The starting design was a 63-residue minibinder that rested mainly on its third helix, laid against a largely helical surface of a HEPN domain-containing protein from Sulfolobaceae.

Target sequence: MRKFEVLLKEANDDLERGNLNKAVSALYFAVRKRLECILLILRYEVPRRDDKLANVLKYLGYSEESKIFIELYELRKKADYSEELISKEEAKKALEYATRILKILEKLEERVK

Starting binder sequence: SKSLMERVFEALDAMPGASKEELMKEAERMIEEALRSGEITRREARTAIMLASGRATFLVNFQ

This is the structural model for those sequences.
Amino acid sequence: MRKFEVLLKEANDDLERGNLNKAVSALYFAVRKRLECILLILRYEVPRRDDKLANVLKYLGYSEESKIFIELYELRKKADYSEELISKEEAKKALEYATRILKILEKLEERVK
Amino acid sequence: SKSLMERVFEALDAMPGASKEELMKEAERMIEEALRSGEITRREARTAIMLASGRATFLVNFQ
């Protein structure tokens, strides 16, 4: 099982337990791990900064998904570092964002292999 | 146009009061049809099932 799939499973387990902060964090890292693997296949350097990583999506022609990745990153920062808790609506958005980004990453991976 | 997962999420959202088993049965039906038609690969189907499970869990536990 690939690492991003393990992280998706962990996110599902967290949702089942009501651990919304952990779920949002796991969703973000599933997306990030998948994107990193694709960049390595393409022989791109993997940026450490998330704004630069989002710019790679934009450069590859996925401007809307780049914006969504930034929003998902902001939710992960809230989940991990803020005193505020992730709400049900924020967890719902994170799942929708991750789902949309993973769709284009699946297609991109198929194209490059 | 609407992706498979957009269609799946919409279908699940339109099943108020459904159990997780009922939601997953519908999601798996749609994903299997997409696999059979060649819209997605087997690996894509596996990921789709995981994402549908997350949505179904959300609908049962939080909505």
């Amino acid at each position: 099982m690939r690492k991003f799939e393990v992280l998706l499973k962990e996110a599902n387990d967290d949702l089942e337990r009501g651990n919304l902060n952990k779920a949002v964090s796991a969703l973000y890292f599933a997306v990030r791990k998948r994107l990193e693997c694709i960049l390595l296949i393409l022989r791109y350097e993997v940026p450490r900064r998330d704004d630069k990583l989002a710019n790679v999506l934009k450069y590859l022609g996925y401007s809307e998904e780049s914006k969504i990745f930034i929003e998902l990153y902001e939710l992960r920062k809230k989940a991990d570092y803020s005193e505020e808790l992730i709400s049900k609506e924020e967890a719902k958005k994170a799942l929708e964002y991750a789902t949309r980004i993973l769709k284009i990453l699946e297609k991109l991976e198929e194209r490059v292999k | 146009s609407k992706s498979l997962m957009e269609r799946v999420f919409e279908a699940l959202d339109a099943m108020p009061g459904a159990s997780k088993e009922e939601l997953m049965k519908e999601a798996e039906r749609m994903i299997e049809e997409a696999l059979r038609s060649g819209e997605i690969t087997r690996r894509e189907a596996r990921t789709a099932i995981m994402l549908a499970s997350g949505r179904a869990t959300f609908l049962v536990n939080f909505q």

At one end of that helix, binder R43 and R46 formed salt bridges with target E110 and E5. In the middle, binder M50 lay against target E5, L8 and K9, while binder L51 touched target T99. At the far end, binder F58 and F62 flanked target K88. The binder's first helix also reached target T99 through M5 and F9.

Each step applied a mutation to the baseline, meaning the best design so far. All structures and binding outcomes were predicted computationally, not measured.

## Step 1: L51F

Binder L51, in the middle of the third helix, rested against target T99 and was replaced with phenylalanine. The calculation strongly disfavored this mutation. No reliable binding arrangement emerged, so there were no new contacts to inspect. A rigid aromatic ring may have been too large for the space that leucine occupied.

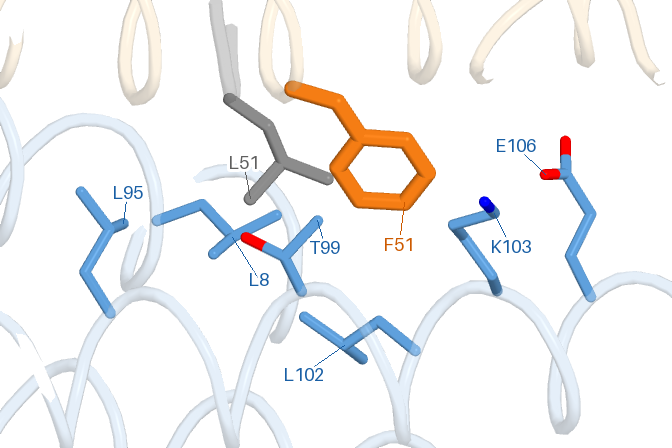
Binder L51F near target L8, L95, T99 and L102, with the old side chain in gray, the new one in orange and target residues in blue. Throughout, dashed lines are the polar contacts of just the one model drawn; some don't hold up in repeat predictions, and the text doesn't count them.

## Step 2: M50T

Binder M50 lay across target E5, L8 and K9, and its backbone hydrogen-bonded to target N12. Threonine in its place was predicted to be harmful. The complex again could not be modelled with confidence. Threonine is short and branches at its beta carbon, so it may have lacked the reach to cover this patch, and it is also less suited to a helix.

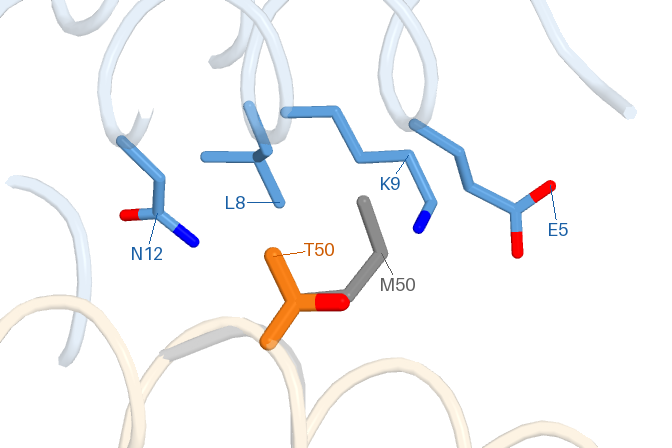
Binder M50T with target E5, L8, K9 and N12.

## Step 3: F62Y

Near the binder's C-terminus, F62 touched target G18, L20 and K88, with a backbone hydrogen bond to K88. Changing it to tyrosine was expected to help greatly, and the mutant became the baseline.

Y62 packed against target L15, L20 and K88 and hydrogen-bonded to the backbone of L15 and G18, although binder R43 lost its salt bridge to target E110. Backbone groups at the end of a helix often have spare hydrogen-bonding capacity, which a tyrosine hydroxyl can use. That may have contributed here, but a structure alone cannot show how much a bond is worth.

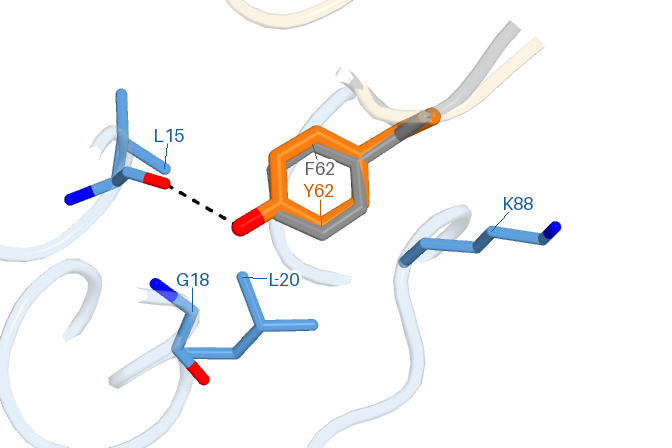
Binder F62Y with target L15, G18, L20 and K88.

## Step 4: M50L

In the new baseline, binder M50 contacted target M1, E5 and L8. Leucine was substituted and was predicted to be harmless but no better, so methionine stayed. L50 covered target E5, L8 and K9 and kept the backbone hydrogen bond to N12. Together with the threonine result, this suggested that the position needed a sizeable nonpolar side chain, though not methionine specifically.

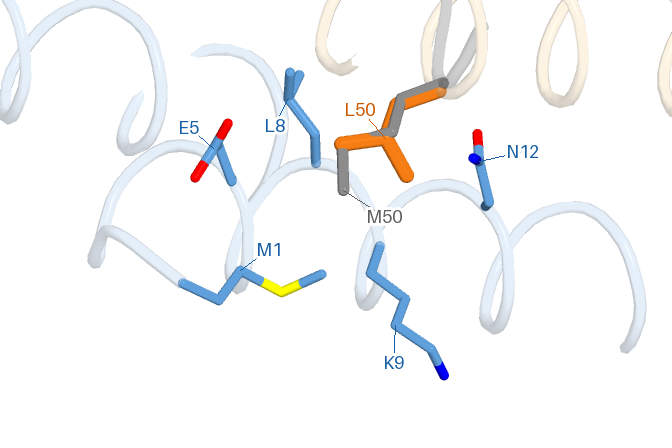
Binder M50L with target M1, E5, L8, K9 and N12.

## Step 5: S3D

Binder S3, in the loop before the first helix, touched target K103 and was changed to aspartate. The calculation was indifferent, and the baseline was retained. D3 still lay against K103 but formed no salt bridge, and binder M50 picked up a contact with target K9. Opposite charges on an exposed, mobile edge probably gain little from simply being neighbors.

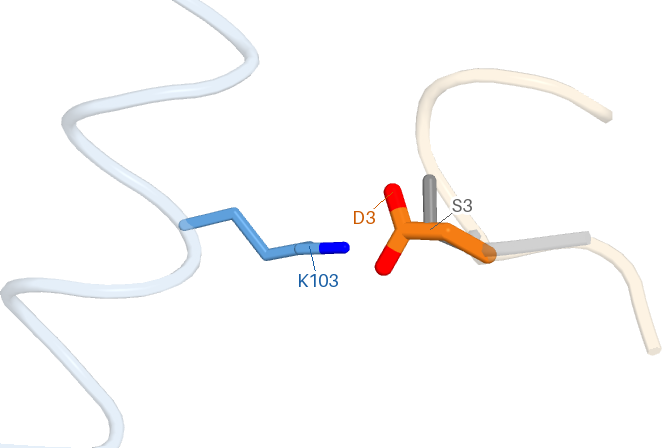
Binder S3D beside target K103.

## Step 6: T47I

Binder T47, on the third helix, only grazed target F4, E5 and L8. Replacing it with isoleucine was expected neither to help nor to hurt, and the mutation was not kept. I47 settled against target F4, and binder M50 again reached target K9. The added nonpolar contact was perhaps too small to matter.

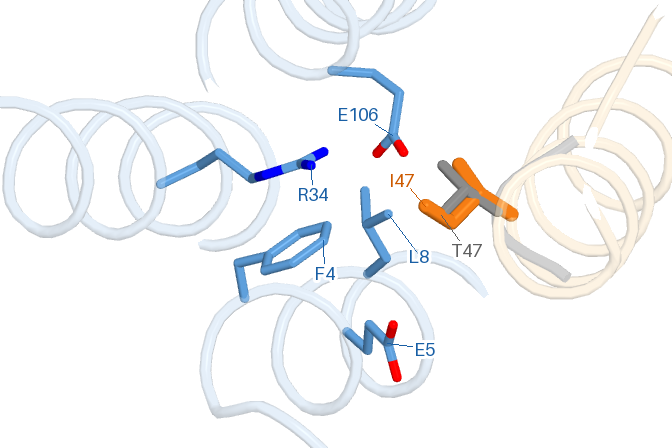
Binder T47I with target F4, E5, L8, R34 and E106.

## Step 7: R46Y

Binder R46, which formed a salt bridge with target E5, was exchanged for tyrosine. This was disfavored by the calculation. Y46 packed against target M1 and E5, but a neutral ring could not preserve the charge pairing. The new packing apparently did not make up for the lost bridge.

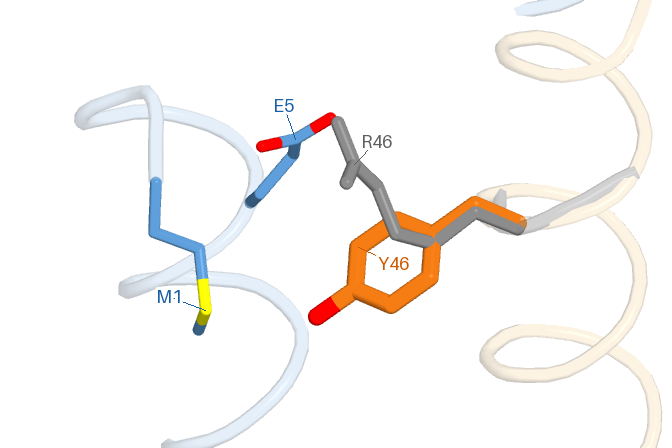
Binder R46Y with target M1 and E5.

## Step 8: F58Y

Binder F58 sat among target L15, A91, K92 and L95. Tyrosine here was predicted to be helpful, and it joined Y62 in the baseline.

Y58 lay against target K88 and K92 and hydrogen-bonded to the backbone of K88. Nearby, binder R55 gained contact with target L95, while binder M50 gained contact with target K9. Tyrosine probably suited this site because its ring could rest on the hydrocarbon stems of the lysines while its hydroxyl found a polar partner.

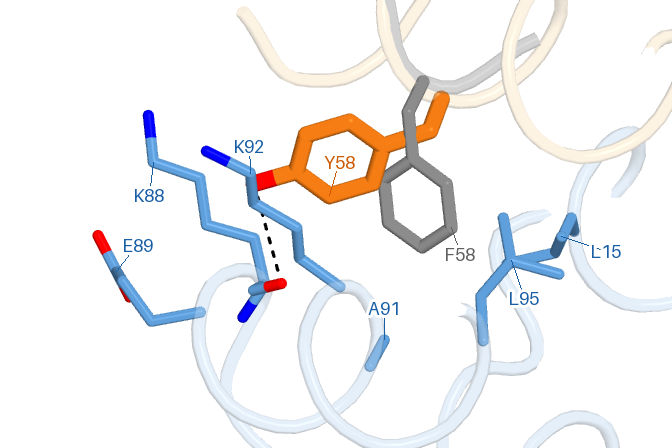
Binder F58Y with target L15, K88, A91, K92 and L95.

## Step 9: K20Y

On the binder's second helix, K20 formed a salt bridge with target E16. Its mutation to tyrosine was expected to hurt badly and was discarded.

Y20 made no consistent contact with the target. Binder R43 also lost a salt bridge to target E109, and binder T57 lost a hydrogen bond to target E16, although binder T47 gained one to target E106. Removing the positive charge near E16 may have mattered, but the scattered changes suggested a wider shift of the interface as well.

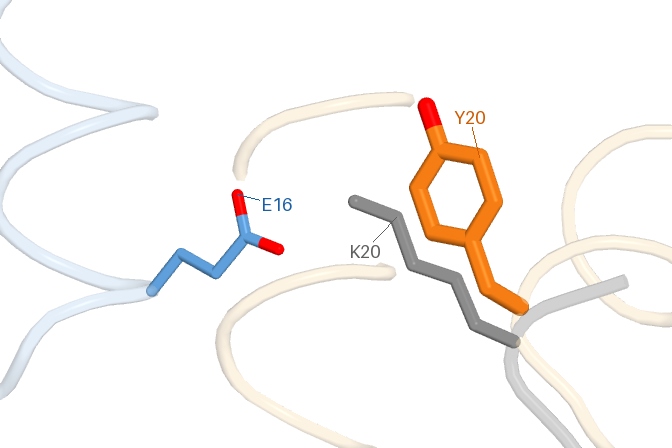
Binder K20Y near target E16.

## Step 10: R46V

Binder R46, still paired with target E5, was next changed to valine. The mutation was predicted to be harmful. V46 scarcely reached E5, and the salt bridge between binder R43 and target E109 also disappeared. Since both a large and a small neutral replacement had fared worse, the likeliest explanation was that this position benefited from a long, positively charged side chain.

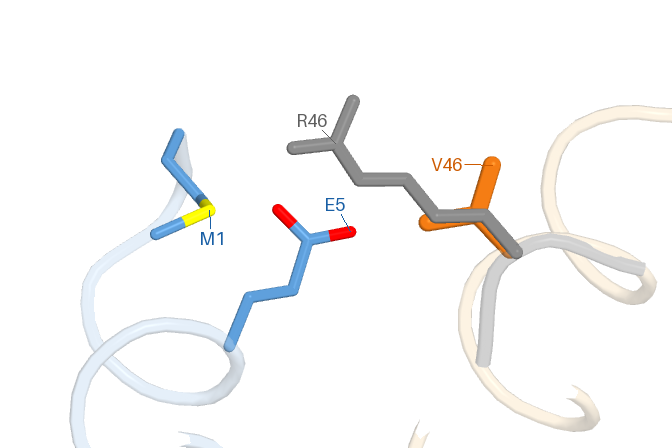
Binder R46V with target M1 and E5.

## Step 11: G54I

Binder G54, in the third helix, faced target N12, L15 and L95 but hardly touched them. Isoleucine was introduced, and the calculation strongly favored it. This design became the baseline.

I54 packed against target L8, N12 and L95. Around it, binder F9 reached target L95, binder R55 packed against target K92, and binder S53 hydrogen-bonded to target N12. The hydrogen bonds from binder M50 to target N12 and from binder T57 to target E16 were lost, but binder E44 no longer sat close to the like charge of target E106. Isoleucine most likely filled a nonpolar hollow that glycine had left empty. Replacing a glycine may also have steadied the helix.

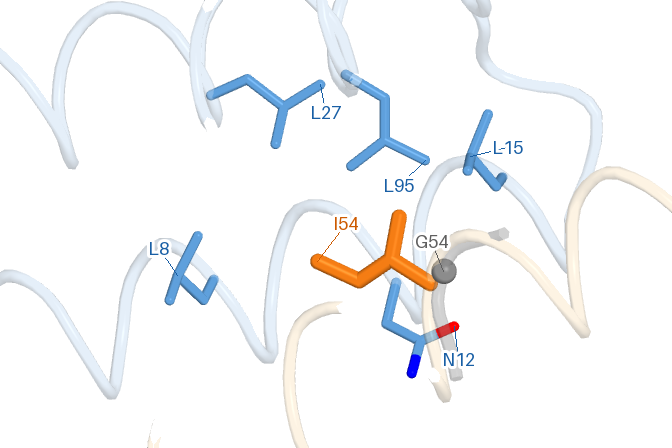
Binder G54I with target L8, N12, L15, L27 and L95.

## Step 12: S53D

Binder S53, now hydrogen-bonded to target N12, was changed to aspartate. The predicted effect was neutral, so serine remained. D53 also hydrogen-bonded to N12. Either small polar side chain could apparently partner the asparagine, and the added charge offered no evident advantage.

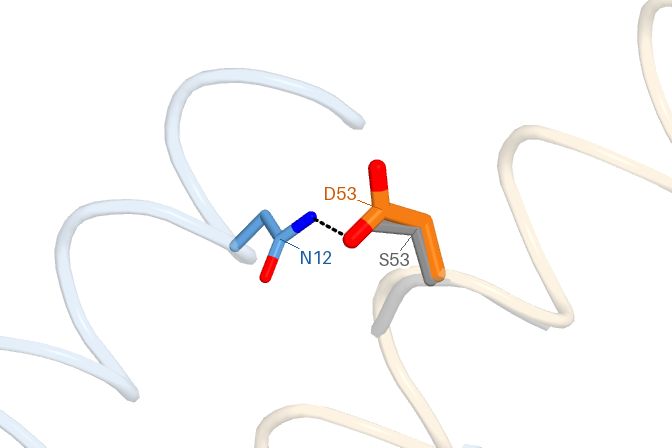
Binder S53D beside target N12.

## Step 13: K20R

In this baseline, binder K20 only brushed target N12 and E16. Arginine in its place left predicted binding essentially unchanged and was not adopted. R20 made just a glancing contact with N12. Unlike tyrosine, arginine preserved the positive charge and flexibility, which may explain why it was tolerated. With so little direct contact, however, the position's role remained uncertain.

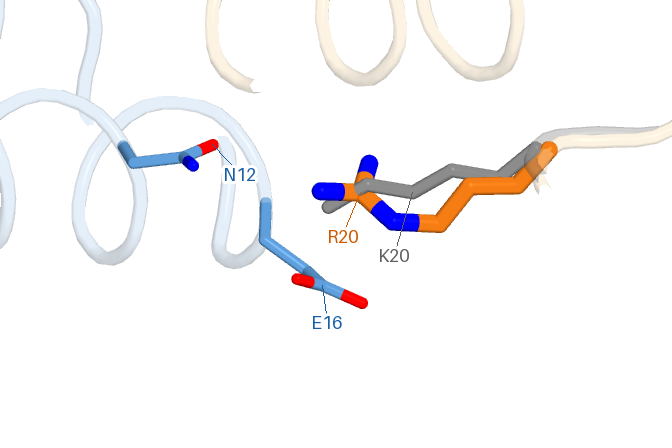
Binder K20R near target N12 and E16.

## Step 14: Y62F

Binder Y62 packed against target L15, L20 and K88 and hydrogen-bonded to the backbone of L15 and G18. It was returned to the original phenylalanine. This reversal was predicted to be harmless, though with no gain, so Y62 stayed.

F62 touched target L15, G18, L20 and K88 and kept the backbone hydrogen bond to K88, while binder N61 gained a hydrogen bond to the backbone of target L15. The hydroxyl associated with a large gain in step 3 was therefore dispensable here. Perhaps Y58 and I54 now held the helix well enough without it, or N61 compensated. The value of a mutation can depend on the sequence around it.

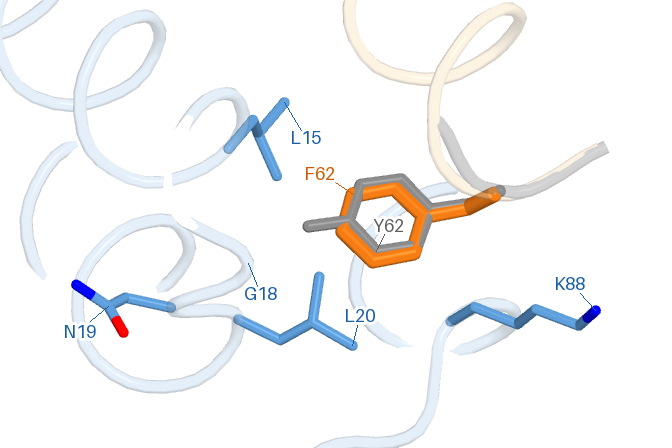
Binder Y62F with target L15, G18, N19, L20 and K88.

## Step 15: I54Q

Binder I54, seated against target L8, N12 and L95, was replaced with glutamine. The change was expected to hurt severely. The calculation found no dependable placement for the binder, leaving no contacts to compare. Glutamine is of broadly similar size, but its amide is costly to bury between leucines. This supported the inference that the hollow called for nonpolar bulk.

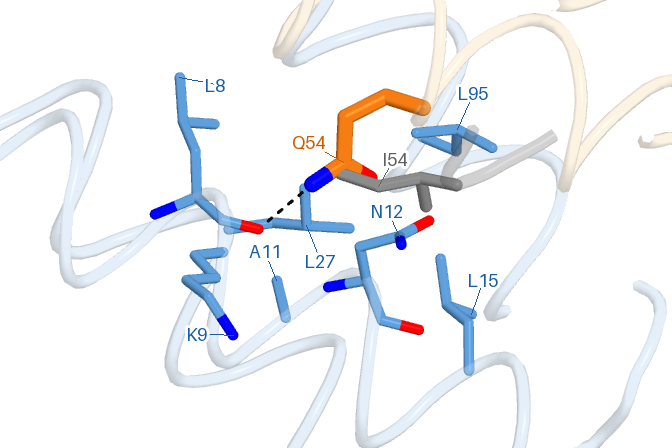
Binder I54Q with target L8, N12, L15, L27 and L95.

## Step 16: L51Y

Binder L51, by now touching both L8 and T99 of the target, was mutated to tyrosine. The calculation disfavored this by a wide margin.

Y51 contacted target L8, T99 and L102, and binder T47 gained a hydrogen bond to target E106. However, binder F9 lost its packing against target L95 and E96. The larger ring may have crowded the site and displaced the binder's first helix. As with phenylalanine, an aromatic side chain seemed a poor fit, even though this one reached farther across the target.

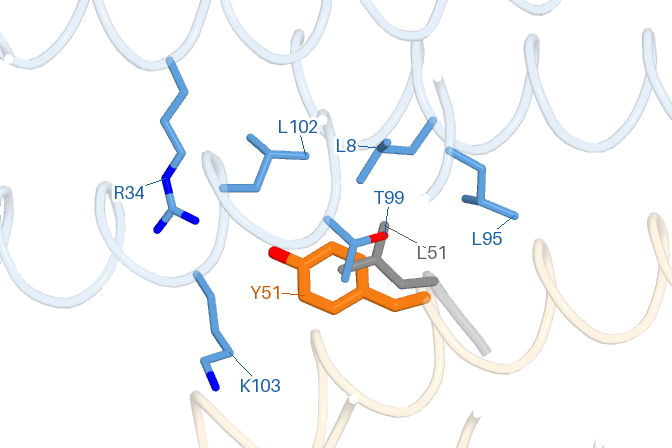
Binder L51Y with target L8, L95, T99, L102 and K103.

## The final design

The best design was the baseline from step 11, carrying G54I, F58Y and F62Y. It was strongly favored over the starting design by the calculation, and its interface was predicted with confidence.

Final binder sequence: SKSLMERVFEALDAMPGASKEELMKEAERMIEEALRSGEITRREARTAIMLASIRATYLVNYQ

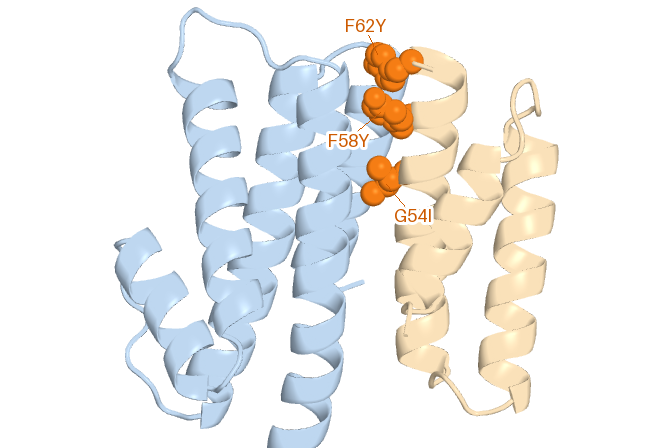
The final complex, with the target in pale blue, the binder in pale orange and the side chains that differ from the start as orange spheres.

## What the target wanted

The predictions favored a binder helix with a closely fitted nonpolar center. Isoleucine at binder position 54 packed against target L8, N12 and L95, leucine at 51 met target L8 and T99, and methionine or leucine at 50 covered target E5, L8 and K9.

Toward the C-terminus, they favored tyrosine at binder position 58, against target K88 and K92, and an aromatic ring at 62, against target L15, L20 and K88. Tyrosine and phenylalanine were comparable at 62 once Y58 and I54 were present. At the edges, the predictions favored arginine at binder position 46 to pair with target E5 and, less clearly, a positive side chain at 20. Binder positions 3, 47 and 53 tolerated the substitutions tried without predicted benefit.

The choices to avoid, according to the calculation, were aromatic rings at binder position 51, glycine or polar glutamine at 54, short threonine at 50, neutral replacements at 46 and tyrosine at 20.